Student: What is the target?

Tutor: A SnoaL-like domain-containing protein from the Terrabacteria group, possibly just one domain of it. The binding calls here come from predicted structures, and none of it is measured.

Student: The target reads: MQNAEIFRTYLARFTSGDREGAAELLTEDFRFHGPMLQSEGKAAFLEGSAGLCPIMRGADVHRQWEAGDEVCSIYDFKIETSAGVSSIAMAEWTTFRDGKLAAARLIFDTAAMSALQPST

The starting minibinder reads: EEEEEELKEEAKKAKESVAKLIVKRLKEKGIDISPEELIEGLADEKFRKYLFDFFKDEPQYEFYYIILYLNYQKLQ

Predicted starting complex, target first:
Amino acid sequence: MQNAEIFRTYLARFTSGDREGAAELLTEDFRFHGPMLQSEGKAAFLEGSAGLCPIMRGADVHRQWEAGDEVCSIYDFKIETSAGVSSIAMAEWTTFRDGKLAAARLIFDTAAMSALQPST
Amino acid sequence: EEEEEELKEEAKKAKESVAKLIVKRLKEKGIDISPEELIEGLADEKFRKYLFDFFKDEPQYEFYYIILYLNYQKLQ
């Protein structure tokens, strides 16, 4: 299975709330670095992202590039809000080891995330 | 309907779990409230504005606040 396909499978599991299925595709030392969450180790990542599970509504992957053990993916991340489902554009750079995600760097505009709740 | 009820139960658990993380951080900054008081306060727009502004320089806690509020709204 190509790493790009593994990423799509992981993302579908993660964004549908299949936490056990998503966790199977992460290395134990999985490292995550995004603008609003950073974690070292699979357990810490799963704990830090757990609150998303009830409100995630999938993702639409638009483009991927694969080079060796690295994949870059461009996708819309979908979150349920009181005003309906909102999308946030994301770029995610992932590194794979033995068919699992070993590291991820997530890039998105934090203003889009902040806009999901009432502001001043 | 059955799927919606499952999501509401999960949202309740997520809300309570995230509220504890936020309360712990607030206590570290000298604000002593319970998770229950935090969640009850989310009905008040001025309190929501205060919490959002309070964490705007701490992206991870802004994230936790956004998650708390979205799960709270799902239960309303």

Where do they meet?

Tutor: On a largely nonpolar target surface that includes Met36, Gly51, Leu52, Pro54, Ile55, Met113 and Leu116, bordered by polar Arg57, Glu80, Ser82, Ser114 and Gln117. The binder uses mainly helix 4, with help from helices 1 and 3. Each round changes the binder and is compared with the template, the best design so far.

Student: What does p.Tyr69Lys do in helix 4?

Tutor: It gives a poorer predicted binder. Tyrosine lies against the target's Gln117 and Pro118. Lysine hydrogen-bonds to Gln117 but leaves Pro118, so the ring's broad surface may be worth more than the new bond.

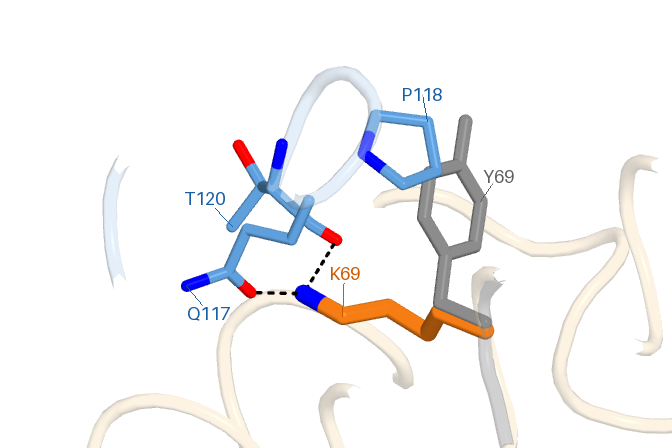
Position 69 with p.Tyr69Lys near target Gln117, Pro118 and Thr120, with the old side chain gray, the new one orange and target residues blue. Here and below, any dashes link polar atoms that lie close in one sampled model; the text goes by what most predictions agree on, which may be fewer bonds.

Student: And p.Ile67Val, in the same helix?

Tutor: Predicted binding is about the same, so the template stays. Isoleucine reaches target Gly51 and Leu52, while the shorter valine keeps only Gly51. That reach to Leu52 seems dispensable here.

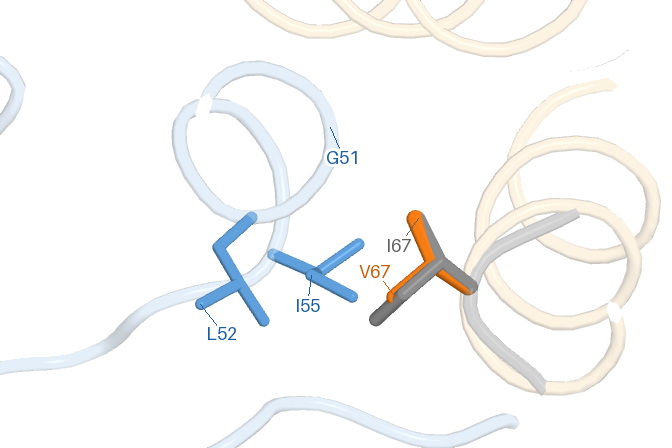
The replacement p.Ile67Val beside target Gly51, Leu52 and Ile55.

Student: How about p.Phe52Asn, p.Tyr69Asn and p.Gln73Asn together?

Tutor: That is a poorer predicted binder. Binder Phe52, in helix 3, rests on target Ser114 and Gln117. Asparagines at 52 and 69 trade aromatic packing for hydrogen bonds to Gln117, and Asn73 loses glutamine's bond to target Ser82. Any of these could contribute.

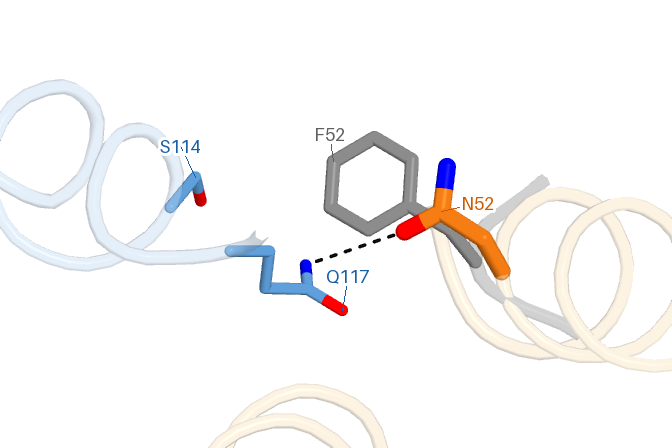
The replacement p.Phe52Asn beside target Ser114 and Gln117.

Student: What about p.Ala11Ile in helix 1?

Tutor: The result is a comparable predicted binder, and it is not kept. Both side chains touch target Pro54, and the extra bulk finds no new partner.

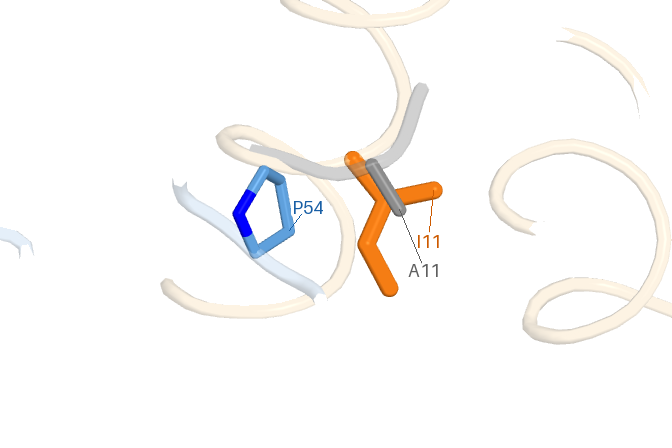
The replacement p.Ala11Ile beside target Pro54.

Student: Suppose we combine p.Ala14Asn, p.Glu62Ile and p.Ile67Phe.

Tutor: We get a far poorer predicted binder, with no reliable placement on the target. In the template, Ala14 of helix 1 sits against target Gly51 and Pro54, Glu62 touches Met36 and bonds to Ser114, and Ile67 also meets Gly51. Larger residues might crowd that glycine, but the effects cannot be separated.

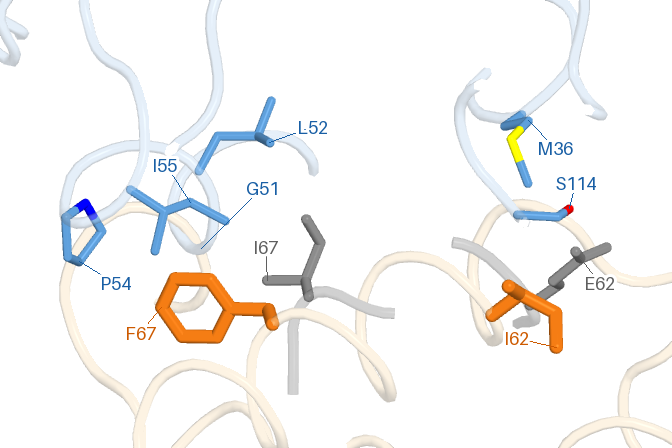
The replacements p.Ile67Phe and p.Glu62Ile, laid onto the earlier design's pose, with target Met36, Gly51, Leu52, Pro54, Ile55 and Ser114.

Student: And p.Gln60Asn, p.Tyr65Lys and p.Leu70Phe?

Tutor: This too is a far poorer predicted binder, and its position is uncertain. In the template, Gln60 grazes the target's Met36 loop, Tyr65 leans on Gln117, and Leu70 nestles among Ile55, Thr81 and Leu116. Phenylalanine may be too bulky there, though it is not tested alone.

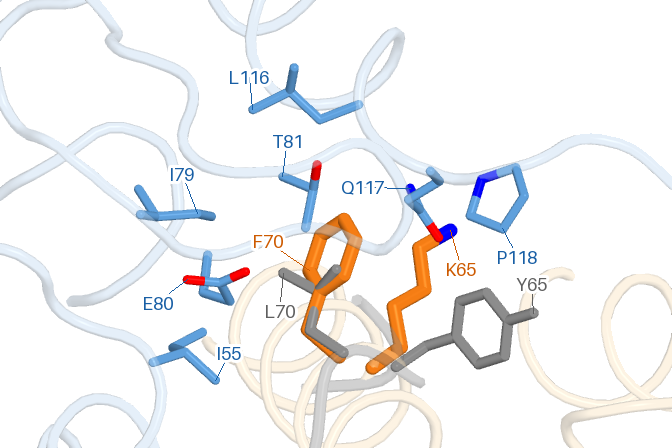
The replacements p.Leu70Phe and p.Tyr65Lys near target Ile55, Thr81, Leu116 and Gln117.

Student: What comes of p.Pro59Arg, p.Tyr69Leu and p.Asn71Ser?

Tutor: A far poorer predicted binder. Arg59 keeps proline's contact with target Met36 and adds a hydrogen bond to Thr110. However, Leu69 holds Pro118 without Gln117, and Ser71 loses asparagine's bond to the target's Gly51 backbone. The gain apparently cannot offset the combined costs.

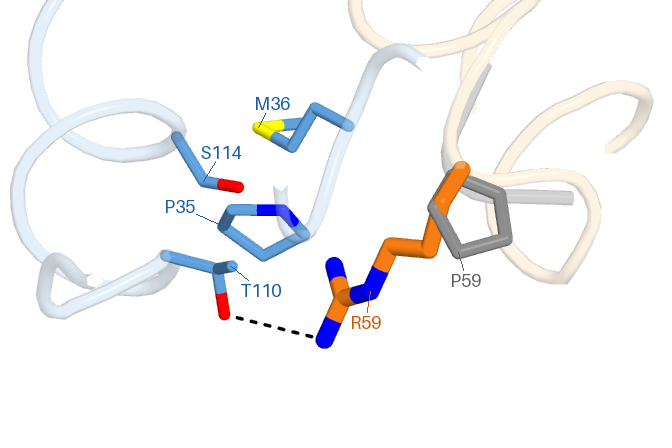
The replacement p.Pro59Arg near target Pro35, Met36, Thr110 and Ser114.

Student: What comes of p.Gln60Leu, p.Tyr65Phe and p.Asn71Ile?

Tutor: A better predicted binder, which becomes the template with all three replacements. Ile71 gives up the Gly51 backbone bond and settles against target Pro54, whose nonpolar ring suits a hydrocarbon side chain. Leu60 only skims Met36 and Leu37, and Phe65 touches Gln117 more lightly than tyrosine does. Ile71 is a plausible contributor, but the credit belongs to the set.

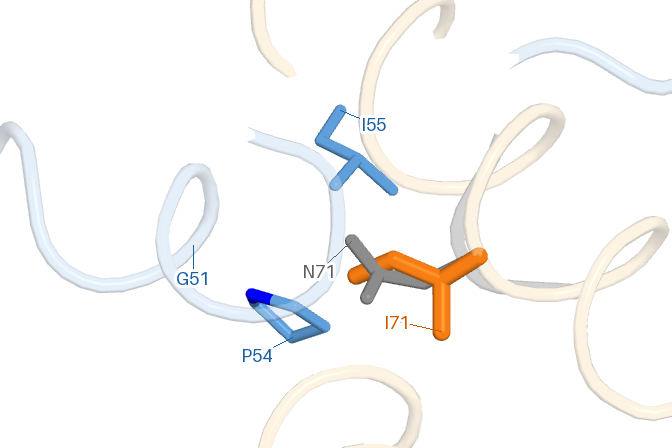
The replacement p.Asn71Ile beside target Gly51, Pro54 and Ile55.

Student: On that template, how do p.Pro59Trp, p.Ile67Val and p.Lys74Arg fare?

Tutor: They make a far poorer predicted binder that cannot be placed with confidence. The template's Pro59 touches target Met36, and its Lys74 forms a salt bridge with Glu80 near the like-charged Arg57. Since the earlier template tolerates Val67, suspicion leans toward the bulky tryptophan or the arginine.

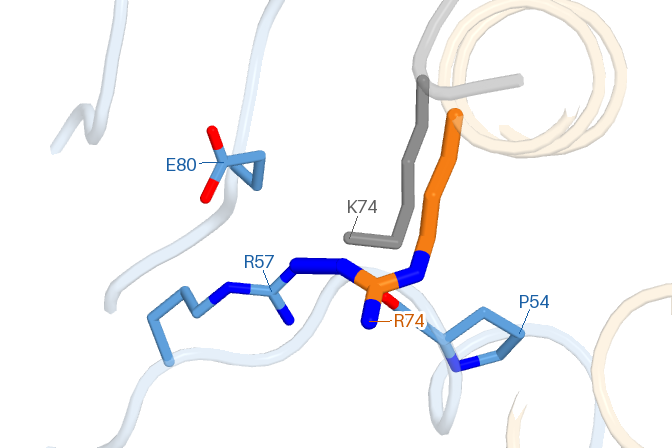
The replacement p.Lys74Arg near target Pro54, Arg57 and Glu80.

Student: And p.Tyr64His, p.Leu70Glu and p.Lys74Leu?

Tutor: Again the variant is a far poorer predicted binder, without a trustworthy pose. The template's Tyr64 only brushes target Leu37 and Gly48. Glu70 would bring charge next to Ile55 and Leu116, and Leu74 cannot pair with Glu80. Either could be costly.

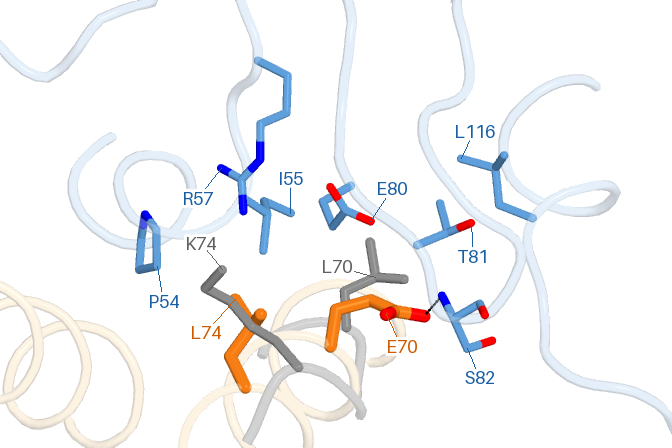
The replacements p.Leu70Glu and p.Lys74Leu near target Ile55, Arg57, Glu80, Thr81 and Leu116.

Student: What does p.Gln73Glu do alone?

Tutor: It yields a far poorer predicted binder, with no dependable arrangement. Gln73 lies against target Ser82 and hydrogen-bonds to it. Glutamate has nearly the same shape, but is charged and cannot donate a hydrogen bond, which suggests the neutral amide matters.

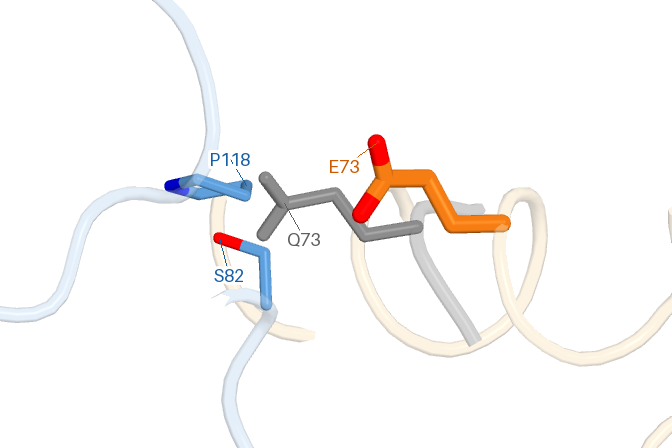
The replacement p.Gln73Glu beside target Ser82 and Pro118.

Student: And p.Gln73Phe?

Tutor: Also a far poorer predicted binder, its placement unresolved. The ring is bulkier and cannot make glutamine's bond to target Ser82. Together with the glutamate result, this points to a specific polar fit.

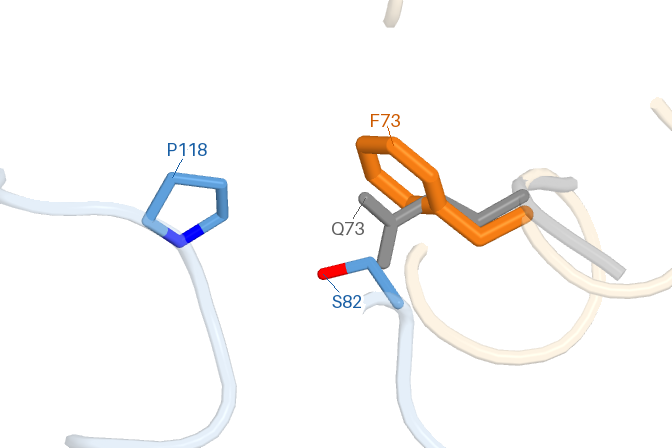
The replacement p.Gln73Phe beside target Ser82 and Pro118.

Student: What happens with p.Ile71Ala?

Tutor: The design becomes a far poorer predicted binder and loses its well-defined pose. A methyl group probably cannot cover target Pro54 as isoleucine does. This shows that Ile71 matters in this template, though not that it alone explains the earlier gain.

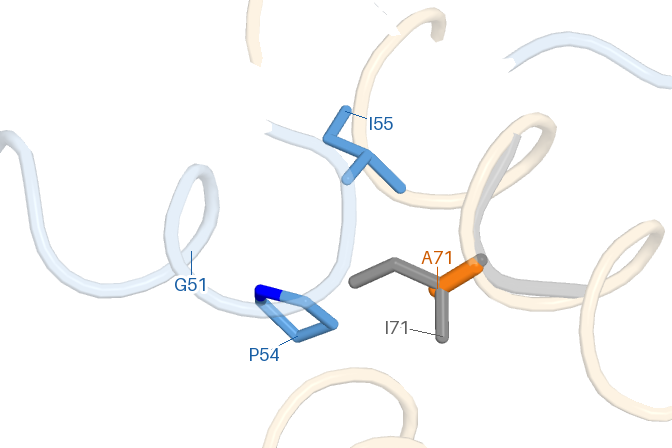
The replacement p.Ile71Ala, laid onto the earlier design's pose, with target Gly51, Pro54 and Ile55.

Student: How about p.Pro59Ala?

Tutor: Predicted binding is essentially unchanged, and proline stays. Alanine only skims target Pro35 and Met36, while binder Tyr64 gains a bond to the Gly48 backbone and Ile67 reaches Ile55. The proline ring itself appears unnecessary.

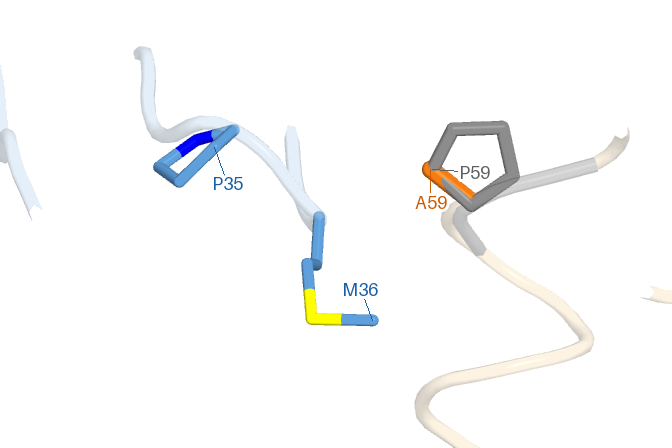
The replacement p.Pro59Ala beside target Pro35 and Met36.

Student: And p.Pro59Glu?

Tutor: That makes a far poorer predicted binder, with no convincing placement. Proline and alanine are both small and uncharged, so a longer, charged side chain may sit badly beside the target's nonpolar Pro35 and Met36.

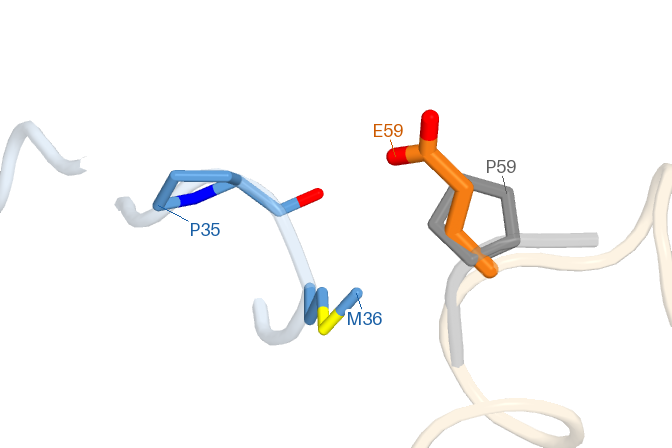
The replacement p.Pro59Glu beside target Pro35 and Met36.

Student: What does p.Glu62Gln do?

Tutor: It gives a better predicted binder and is carried forward. Glutamate touches target Met36 and bonds to Ser114, whereas glutamine loses that bond and only grazes Met36. In helix 3, binder Glu45 now meets target Ser119, and Arg48 bonds to the Pro118 backbone. Removing a charge near Met36 may help, but the local contacts do not explain the gain.

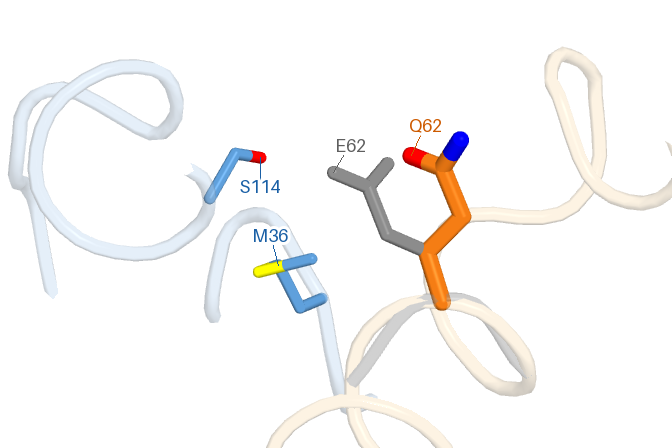
The replacement p.Glu62Gln beside target Met36 and Ser114.

Student: Which design is best overall?

Tutor: The one carrying p.Gln60Leu, p.Glu62Gln, p.Tyr65Phe and p.Asn71Ile. It is a far better predicted binder than the start, with a confidently modelled interface.

Its sequence is: EEEEEELKEEAKKAKESVAKLIVKRLKEKGIDISPEELIEGLADEKFRKYLFDFFKDEPLYQFYFIILYLIYQKLQ

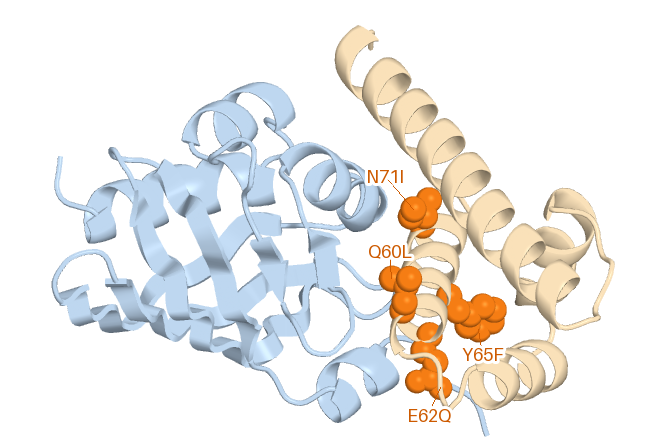
The whole final complex, with the target pale blue, the binder pale orange and side chains that differ from the start as orange spheres.

Student: So what does this target want from a binder?

Tutor: The predictions favor a nonpolar face on helix 4, especially Ile71 against target Pro54. Binder Phe63 covers Met36 and Leu52, Ile66 meets Met113, Ile67 meets Gly51 and Leu52, and Leu70 sits between Ile55 and Leu116. Of these four, only position 67 is tested alone, and it tolerates valine. Binder Phe52 and Tyr69 supply aromatic surface at target Ser114 and Gln117.

Around that face, they favor Gln73 at target Ser82, a small uncharged residue at binder position 59, and glutamine over glutamate at 62. The salt bridge from binder Lys74 to target Glu80 and helix 3's bonds to the target's tail appear in the best model, though their separate worth is untested. The predictions argue against glutamate at binder position 59 or 73, phenylalanine at 73, alanine at 71, and trading the ring at 69 for lysine's hydrogen bond.